The target is a DUF1330 domain-containing protein from Bacteria.

Target sequence: MPKGYIVAMYREVKDPKRLAAYAELAGQAIKEAGAKILVRGGRVKALESAVEERTVILEFPSFDAALEYFEGPSYQKALAALGEGAVVRELRAVEGVD

Starting binder sequence: SDPLLDYLERELADGTISEEQASILRKAIGTYELFDAPILKRYVQAELRDNRAAPDAESPANRRIRAMLEAVLRAAERSMQ

Co-folded model of the target and the binder:
Amino acid sequence: MPKGYIVAMYREVKDPKRLAAYAELAGQAIKEAGAKILVRGGRVKALESAVEERTVILEFPSFDAALEYFEGPSYQKALAALGEGAVVRELRAVEGVD
Amino acid sequence: SDPLLDYLERELADGTISEEQASILRKAIGTYELFDAPILKRYVQAELRDNRAAPDAESPANRRIRAMLEAVLRAAERSMQ
């Protein structure tokens, strides 16, 4: 079964305090989902048209598991803590290869 | 135990900082120190900026909070190496 991934590519952090509150709650949701953290805020080098900002990559047992994490009450609580406008980012779920 | 947490508890017991201030620092130190140092660094830098901009920035209480935040910042930076 192919793994599932959530990829977050940040473009701007406007409110670091709300981001910190989000990260604490999202960390709990990650543990509950059994997700593996592959990348969380490591060094970034822009190679083409990218912004050198925070990147997060999470691995899940499947694509559907990634969606369940995102839609789940624990992660949605984290999103509520982040609120509108605290960050500018692209967030997607993607299926890996077998 | 974490030396920063021990220092924090002494400052709270001495009445140098309020329980609300201690809660902010305790959360930062205990929650993020090992798991997401880059987030902790950004949070602490924002708190330092706000502390320095306060009308009473040079009060003894605010200078102590800055010293504690700077210690947390150094710990976060060591964790990122």

Everything said here about binding, structures and outcomes alike, comes from computer prediction, not from measurement.

## Trial 1: R42K + Y43N

The baseline, meaning the best design so far, was at this point the starting binder. Two neighbors on its third helix were swapped. Arg42 packed against the target's Val13 and formed a salt bridge with its Glu53, while Tyr43 lay against the target's Lys17 and Ala20.

Binding to the target after R42K + Y43N: predicted to be reduced, tentatively. The baseline stayed as it was. The model could not place the mutant reliably, so no new contacts can be described. Asparagine lacks tyrosine's ring, which may have cost packing, but the swaps came together and neither can be blamed alone.

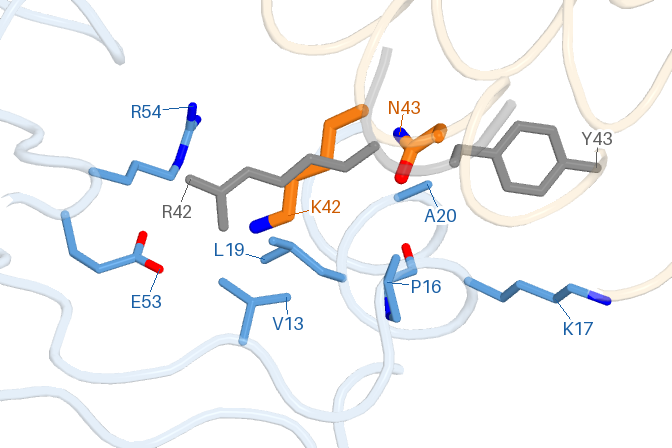
Close-up of R42K + Y43N laid onto the earlier design's pose, with the old side chains in gray, the new ones in orange and target residues including Val13, Lys17, Ala20 and Glu53 in blue. In every panel, a dashed line is a polar contact in that particular model; a bond that most other predictions lack is treated as absent in the text.

## Trial 2: F35W

Phe35 sits on the binder's second helix. In the baseline its backbone hydrogen-bonded to the target's Arg40.

Entry F35W, binder against the target: no real change from the baseline was predicted, and the swap was not carried forward. Trp35 now packed on the target's Ala20 and Ala23, while the backbone bond to Arg40 was no longer seen. Both side chains are large and aromatic, which may be why one could stand in for the other.

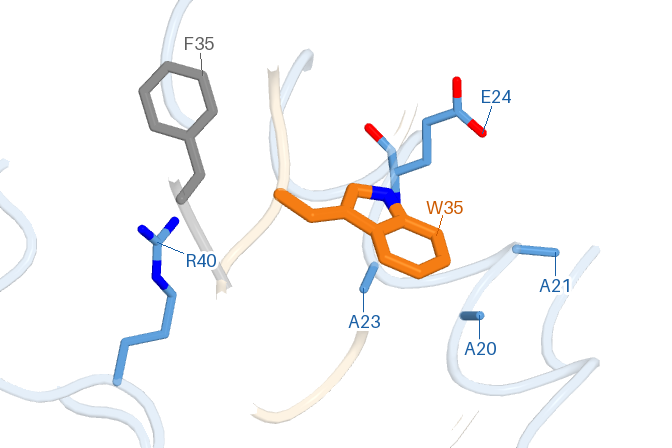
Close-up of F35W with the target's Ala20, Ala23, Glu24 and Arg40.

## Trial 3: D36W

Asp36 lies in the loop between the binder's second and third helices. It rested against the target's Arg40 and formed salt bridges with both Arg40 and Arg54.

Assessed with D36W, the binder was predicted to underperform the baseline, which was kept. No dependable pose came out for the mutant. Tryptophan carries no charge, so it could not have replaced aspartate's salt bridges to two arginines, and that is a likely reason for the loss.

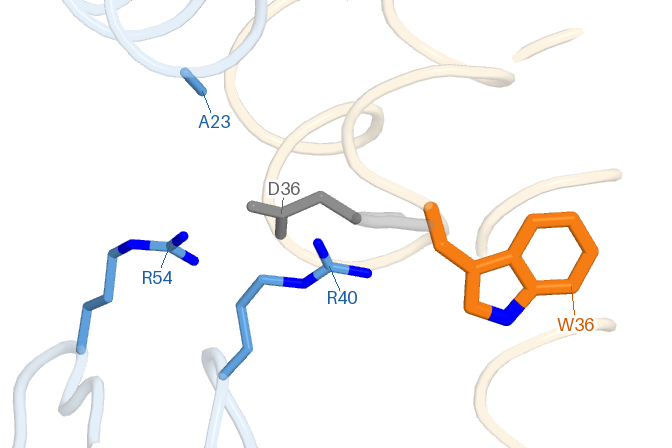
Close-up of D36W laid onto the earlier design's pose, with the target's Ala23, Arg40 and Arg54.

## Trial 4: K27E

Lys27, on the binder's second helix, formed a salt bridge with the target's Glu24.

If K27E was introduced, what the model led us to expect was looser binding. The baseline went on unchanged. The mutant's position on the target was too uncertain to read contacts from. The swap put a negative charge where a positive one had faced Glu24, so repulsion between like charges probably contributed.

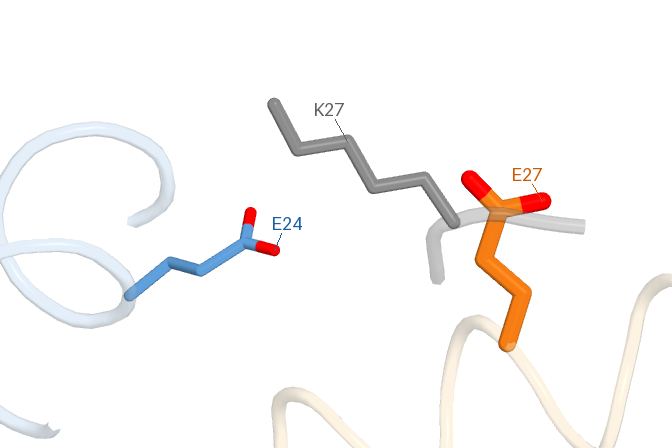
Close-up of K27E beside the target's Glu24.

## Trial 5: E33L + I39L

Glu33, on the second helix, had no steady contact with the target. Ile39, on the third helix, packed on the target's Leu19, Ala20, Ala23 and Arg54.

Adding E33L + I39L to the binder should have made binding much tighter, according to the prediction, and this mutant became the new baseline. The contacts don't explain the size of the gain. Leu33 still had no steady contact, and Leu39 kept only Leu19 and Ala20 of its predecessor's neighbors. Nor can the benefit be assigned to either swap, since they were made together.

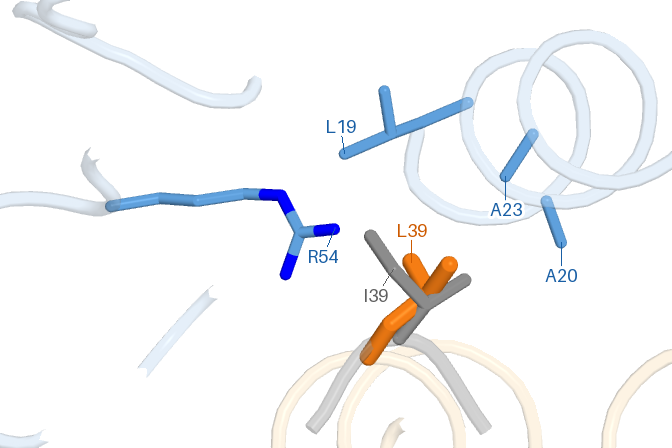
Close-up of I39L with the target's Leu19, Ala20, Ala23 and Arg54.

## Trial 6: A46R + D50N

Both positions are on the binder's third helix. Ala46 packed on the target's Pro16 and Lys17, and Asp50 formed a salt bridge with that same Lys17.

Binding to the target after A46R + D50N: predicted to be greatly reduced. The baseline was retained. The model settled on no trustworthy placement. Together the swaps added a positive charge near Lys17 and removed a negative one, which plausibly made the surroundings hostile to that lysine. The share of each swap is unknown.

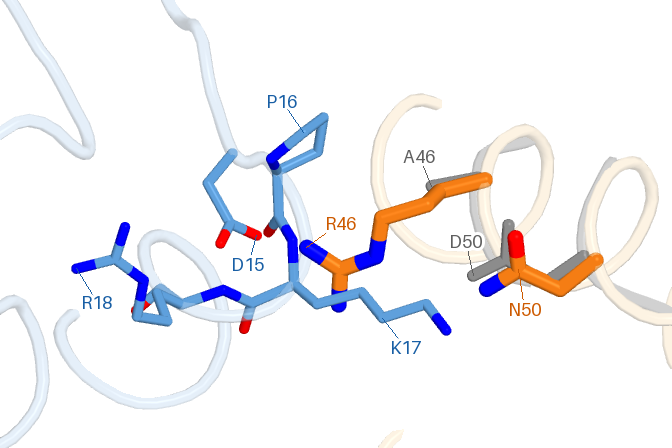
Close-up of A46R + D50N laid onto the earlier design's pose, with the target's Asp15, Pro16, Lys17 and Arg18.

## Trial 7: E47D

Glu47, also on the third helix, both packed on the target's Lys17 and formed a salt bridge with it.

Entry E47D, binder against the target: a large step back from the baseline was predicted, so the glutamate stayed. No pose for the mutant was reliable. Aspartate has the same charge but a shorter side chain, which suggests that reach mattered here as well as charge.

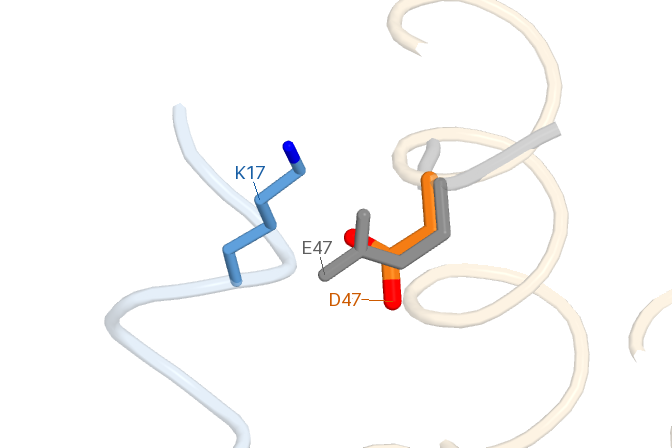
Close-up of E47D laid onto the earlier design's pose, with the target's Lys17.

## Trial 8: L34F + F35L

These neighbors are on the second helix. Leu34 packed on the target's Ala23 and Glu24, and its backbone hydrogen-bonded to Arg40. Phe35 had only a slight contact with Arg40 in this baseline.

Assessed with L34F + F35L, the binder was predicted to fall far short of the baseline, which was kept. Phe34 made no steady contact with the target, while the backbone of Leu35 now hydrogen-bonded to Arg40. The loss of residue 34's packing may be part of the reason, but the swaps can't be judged separately.

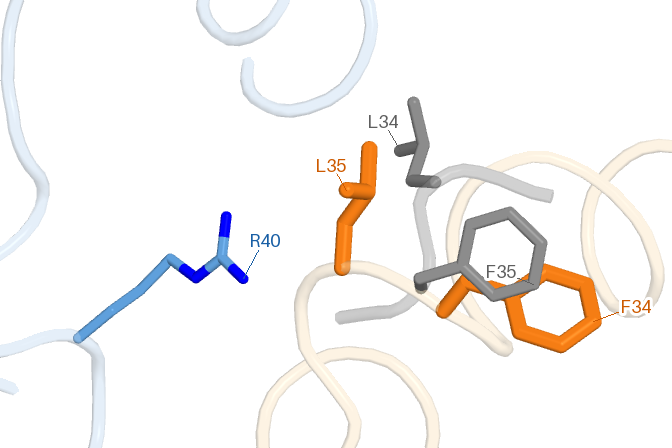
Close-up of L34F + F35L, with the old binder laid onto the new pose, near the target's Arg40.

## Trial 9: Y43T + E47D

Tyr43 packed on the target's Lys17 and Ala20. Glu47, one turn further along the same helix, packed on Lys17 and held it in a salt bridge.

If Y43T + E47D was introduced, what we should have seen, by prediction, was much looser binding. The baseline stood. The mutant had no pose worth trusting. Both new side chains are smaller than the old ones, so less cover over Lys17 is a reasonable guess. E47D had already been predicted to do great harm alone, which leaves the effect of Y43T unclear.

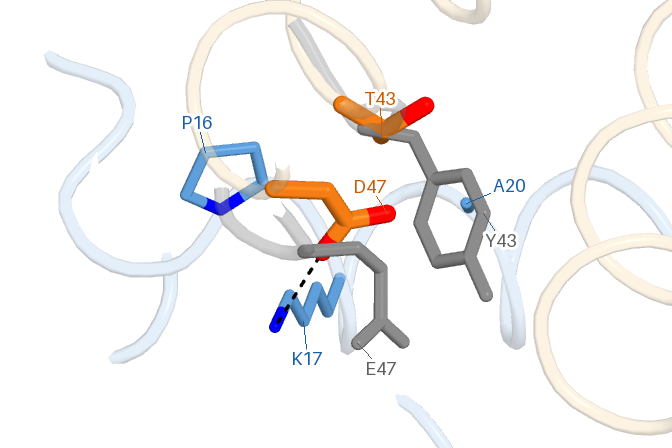
Close-up of Y43T + E47D with the target's Pro16, Lys17 and Ala20.

## Trial 10: R42Q

Arg42, on the third helix, still packed on the target's Val13 and formed a salt bridge with its Glu53.

Adding R42Q to the binder should have made binding much tighter, the model predicted, and the mutant became the new baseline. Gln42 packed on the target's Pro16 instead, and the whole pose shifted. The binder's Arg26 gained packing and a salt bridge with Glu24, and Lys27 gained packing on Ala20. In exchange, Leu34 lost its packing on Glu24 and its backbone bond to Arg40, and Asp36 no longer packed on Arg40. The new contacts around Glu24 may have helped, but with gains and losses mixed, the cause remains uncertain.

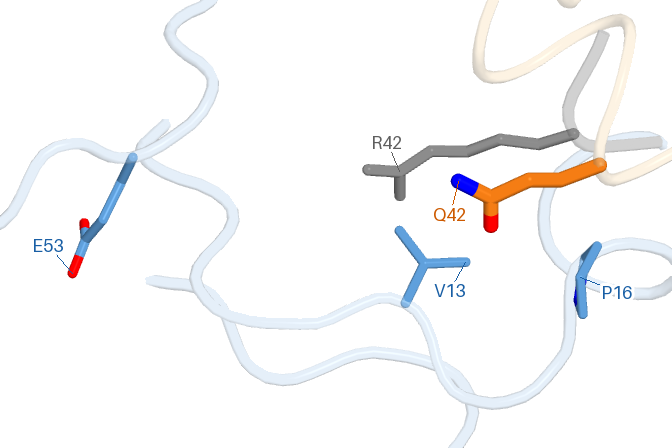
Close-up of R42Q with the target's Val13, Pro16 and Glu53.

## Trial 11: R26L + D36S

In the shifted pose, Arg26 on the second helix packed on the target's Glu24 and formed a salt bridge with it. Asp36, in the loop, packed on Gly41 and formed a salt bridge with Arg54.

Binding to the target after R26L + D36S: predicted to be reduced by a wide margin. Neither swap was carried forward. The model lost any firm placement of the binder. Each swap replaced a charged side chain with an uncharged one, so two salt bridges could no longer form, a likely cause that can't be divided between them.

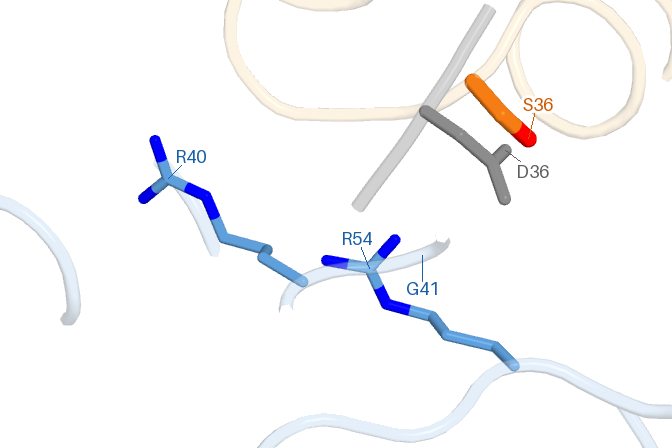
Close-up of D36S with the target's Arg40, Gly41 and Arg54.

## Trial 12: E47P

Glu47 still packed on the target's Lys17 and formed a salt bridge with it from the third helix.

Entry E47P, binder against the target: a large regression from the baseline was predicted, and the baseline was kept. No pose was dependable. Proline has no charge to offer Lys17 and tends to disrupt helices, so either effect could have contributed.

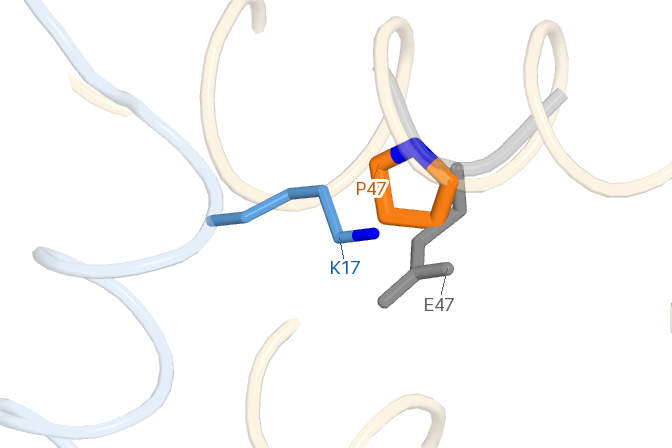
Close-up of E47P laid onto the earlier design's pose, with the target's Lys17.

## Trial 13: L39S + D50L

Leu39 packed on the target's Val13, Leu19 and Arg54 in the current baseline. Asp50, further along the third helix, formed a salt bridge with Lys17.

Assessed with L39S + D50L, the binder was predicted to underperform the baseline badly, and neither swap was kept. The mutant could not be placed with confidence. Serine is small and polar where leucine had been greasy, and leucine can't pair with a lysine's charge. Either change could have hurt, and the trial doesn't separate them.

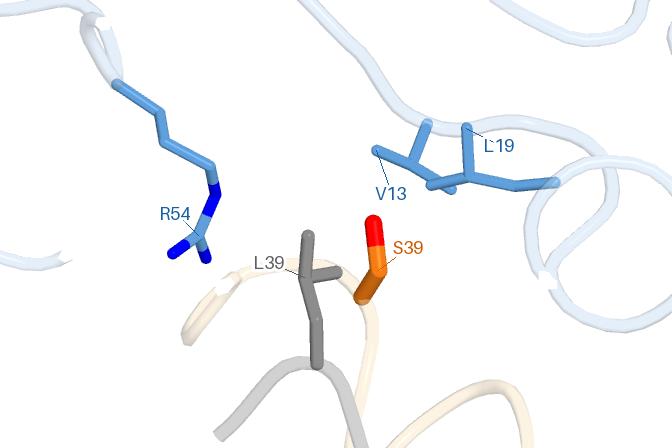
Close-up of L39S laid onto the earlier design's pose, with the target's Val13, Leu19 and Arg54.

## Trial 14: L39W

The same Leu39, with its packing on the target's Val13, Leu19 and Arg54, was swapped alone.

If L39W was introduced, what the prediction showed was steady binding, about level with the baseline, which was kept. Trp39 held all three of those contacts and added Tyr10. Both side chains are large and hydrophobic, which probably explains why the site accepted either, though the extra contact brought no predicted gain.

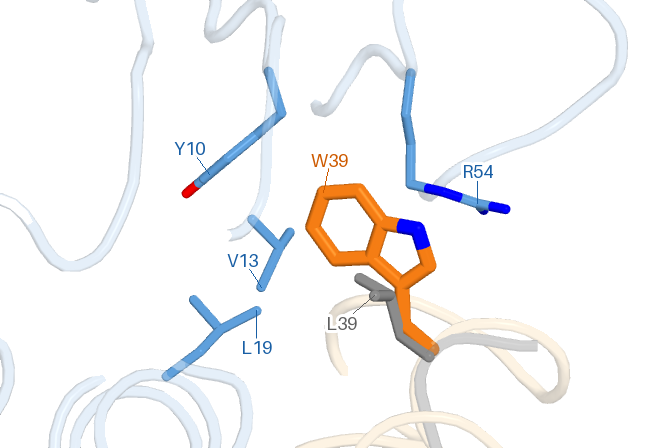
Close-up of L39W with the target's Tyr10, Val13, Leu19 and Arg54.

## Trial 15: Y43W

Tyr43 packed on the target's Lys17 and Ala20 from the third helix.

Adding Y43W to the binder should have made binding much weaker, by the model's estimate, so tyrosine stayed in the baseline. No reliable pose emerged. Tryptophan is aromatic too, but bulkier, and it may simply have been too large for this spot.

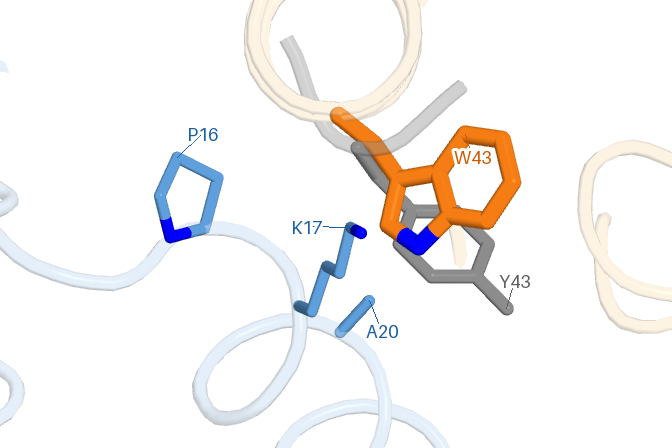
Close-up of Y43W with the target's Pro16, Lys17 and Ala20.

## Trial 16: Y43K

Tyr43 was swapped again, from the same packing against the target's Lys17 and Ala20.

Binding to the target after Y43K: predicted to be strongly reduced. The baseline did not change. The binder took up a different pose, in which the Lys43 side chain hydrogen-bonded to the backbone of the target's Glu52 and formed a salt bridge with Glu53. A positive charge is a poor neighbor for Lys17, which may be why the original arrangement was lost.

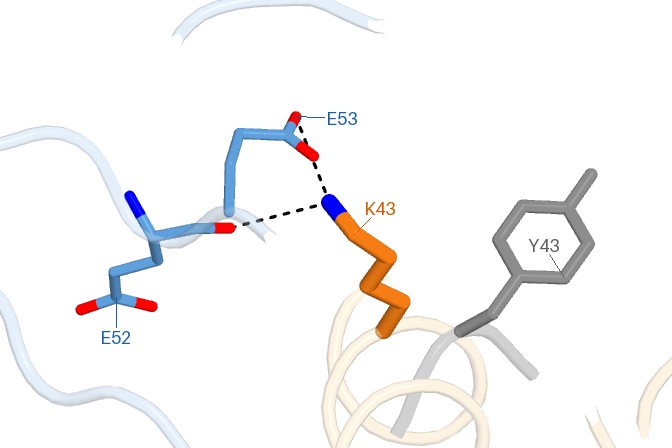
Close-up of Y43K, with the old binder laid onto the new pose, near the target's Glu52 and Glu53.

## Trial 17: E47K

Glu47, packed on the target's Lys17 and joined to it by a salt bridge, was swapped for a residue of opposite charge.

Entry E47K, binder against the target: a large regression from the baseline was predicted, and the swap was dropped. The model offered no firm pose. Two lysines would have faced each other here, so charge repulsion is the likely reason.

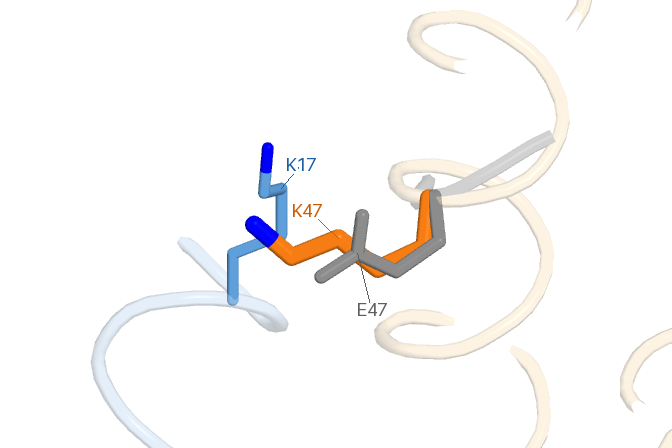
Close-up of E47K laid onto the earlier design's pose, with the target's Lys17.

## The final design

The best design was the baseline left standing after the last trial, the starting binder with E33L + I39L + R42Q. It was predicted to bind far better than the start, with a confidently modelled interface.

Final binder sequence: SDPLLDYLERELADGTISEEQASILRKAIGTYLLFDAPLLKQYVQAELRDNRAAPDAESPANRRIRAMLEAVLRAAERSMQ

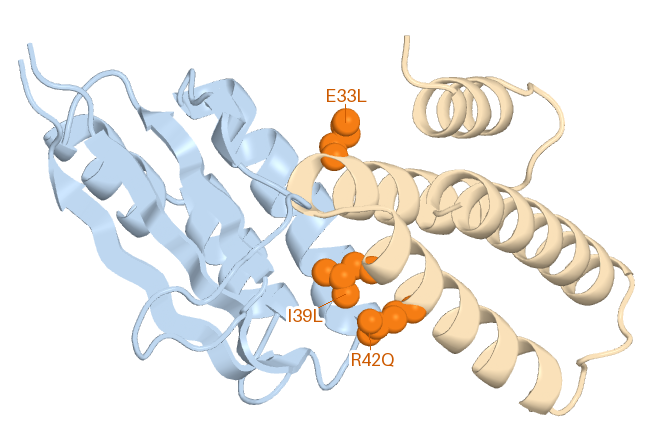
The whole final complex, with the target in pale blue, the binder in pale orange and the side chains that differ from the start as orange spheres.

## What this target wants from a binder

The predictions favor building around the target's Lys17. Glutamate at binder position 47 was the clearest requirement: a shorter acid, a proline and a lysine were each predicted to be much worse. Tyrosine at 43 was also preferred, with tryptophan and lysine both poor when tried alone. Asp50 pairs with Lys17 too, and Ala46 packs on it, but those positions changed only alongside others, so their importance is less certain.

At position 39, which faces Val13, Leu19 and Arg54, the predictions favor a large hydrophobic side chain. Leucine and tryptophan scored alike, while serine was tried only in a losing pair. Position 35 accepted phenylalanine or tryptophan about equally. At 42, glutamine was strongly preferred to arginine, for reasons the contacts only partly show.

Charge should complement the target at the edges: a positive residue at 27, and probably at 26, near Glu24, and an aspartate at 36 near Arg54. The main things to avoid are positive charge beside Lys17 and negative charge beside Glu24. The gain that came with leucine at 33 can't be separated from the swap at 39, so it remains an open question.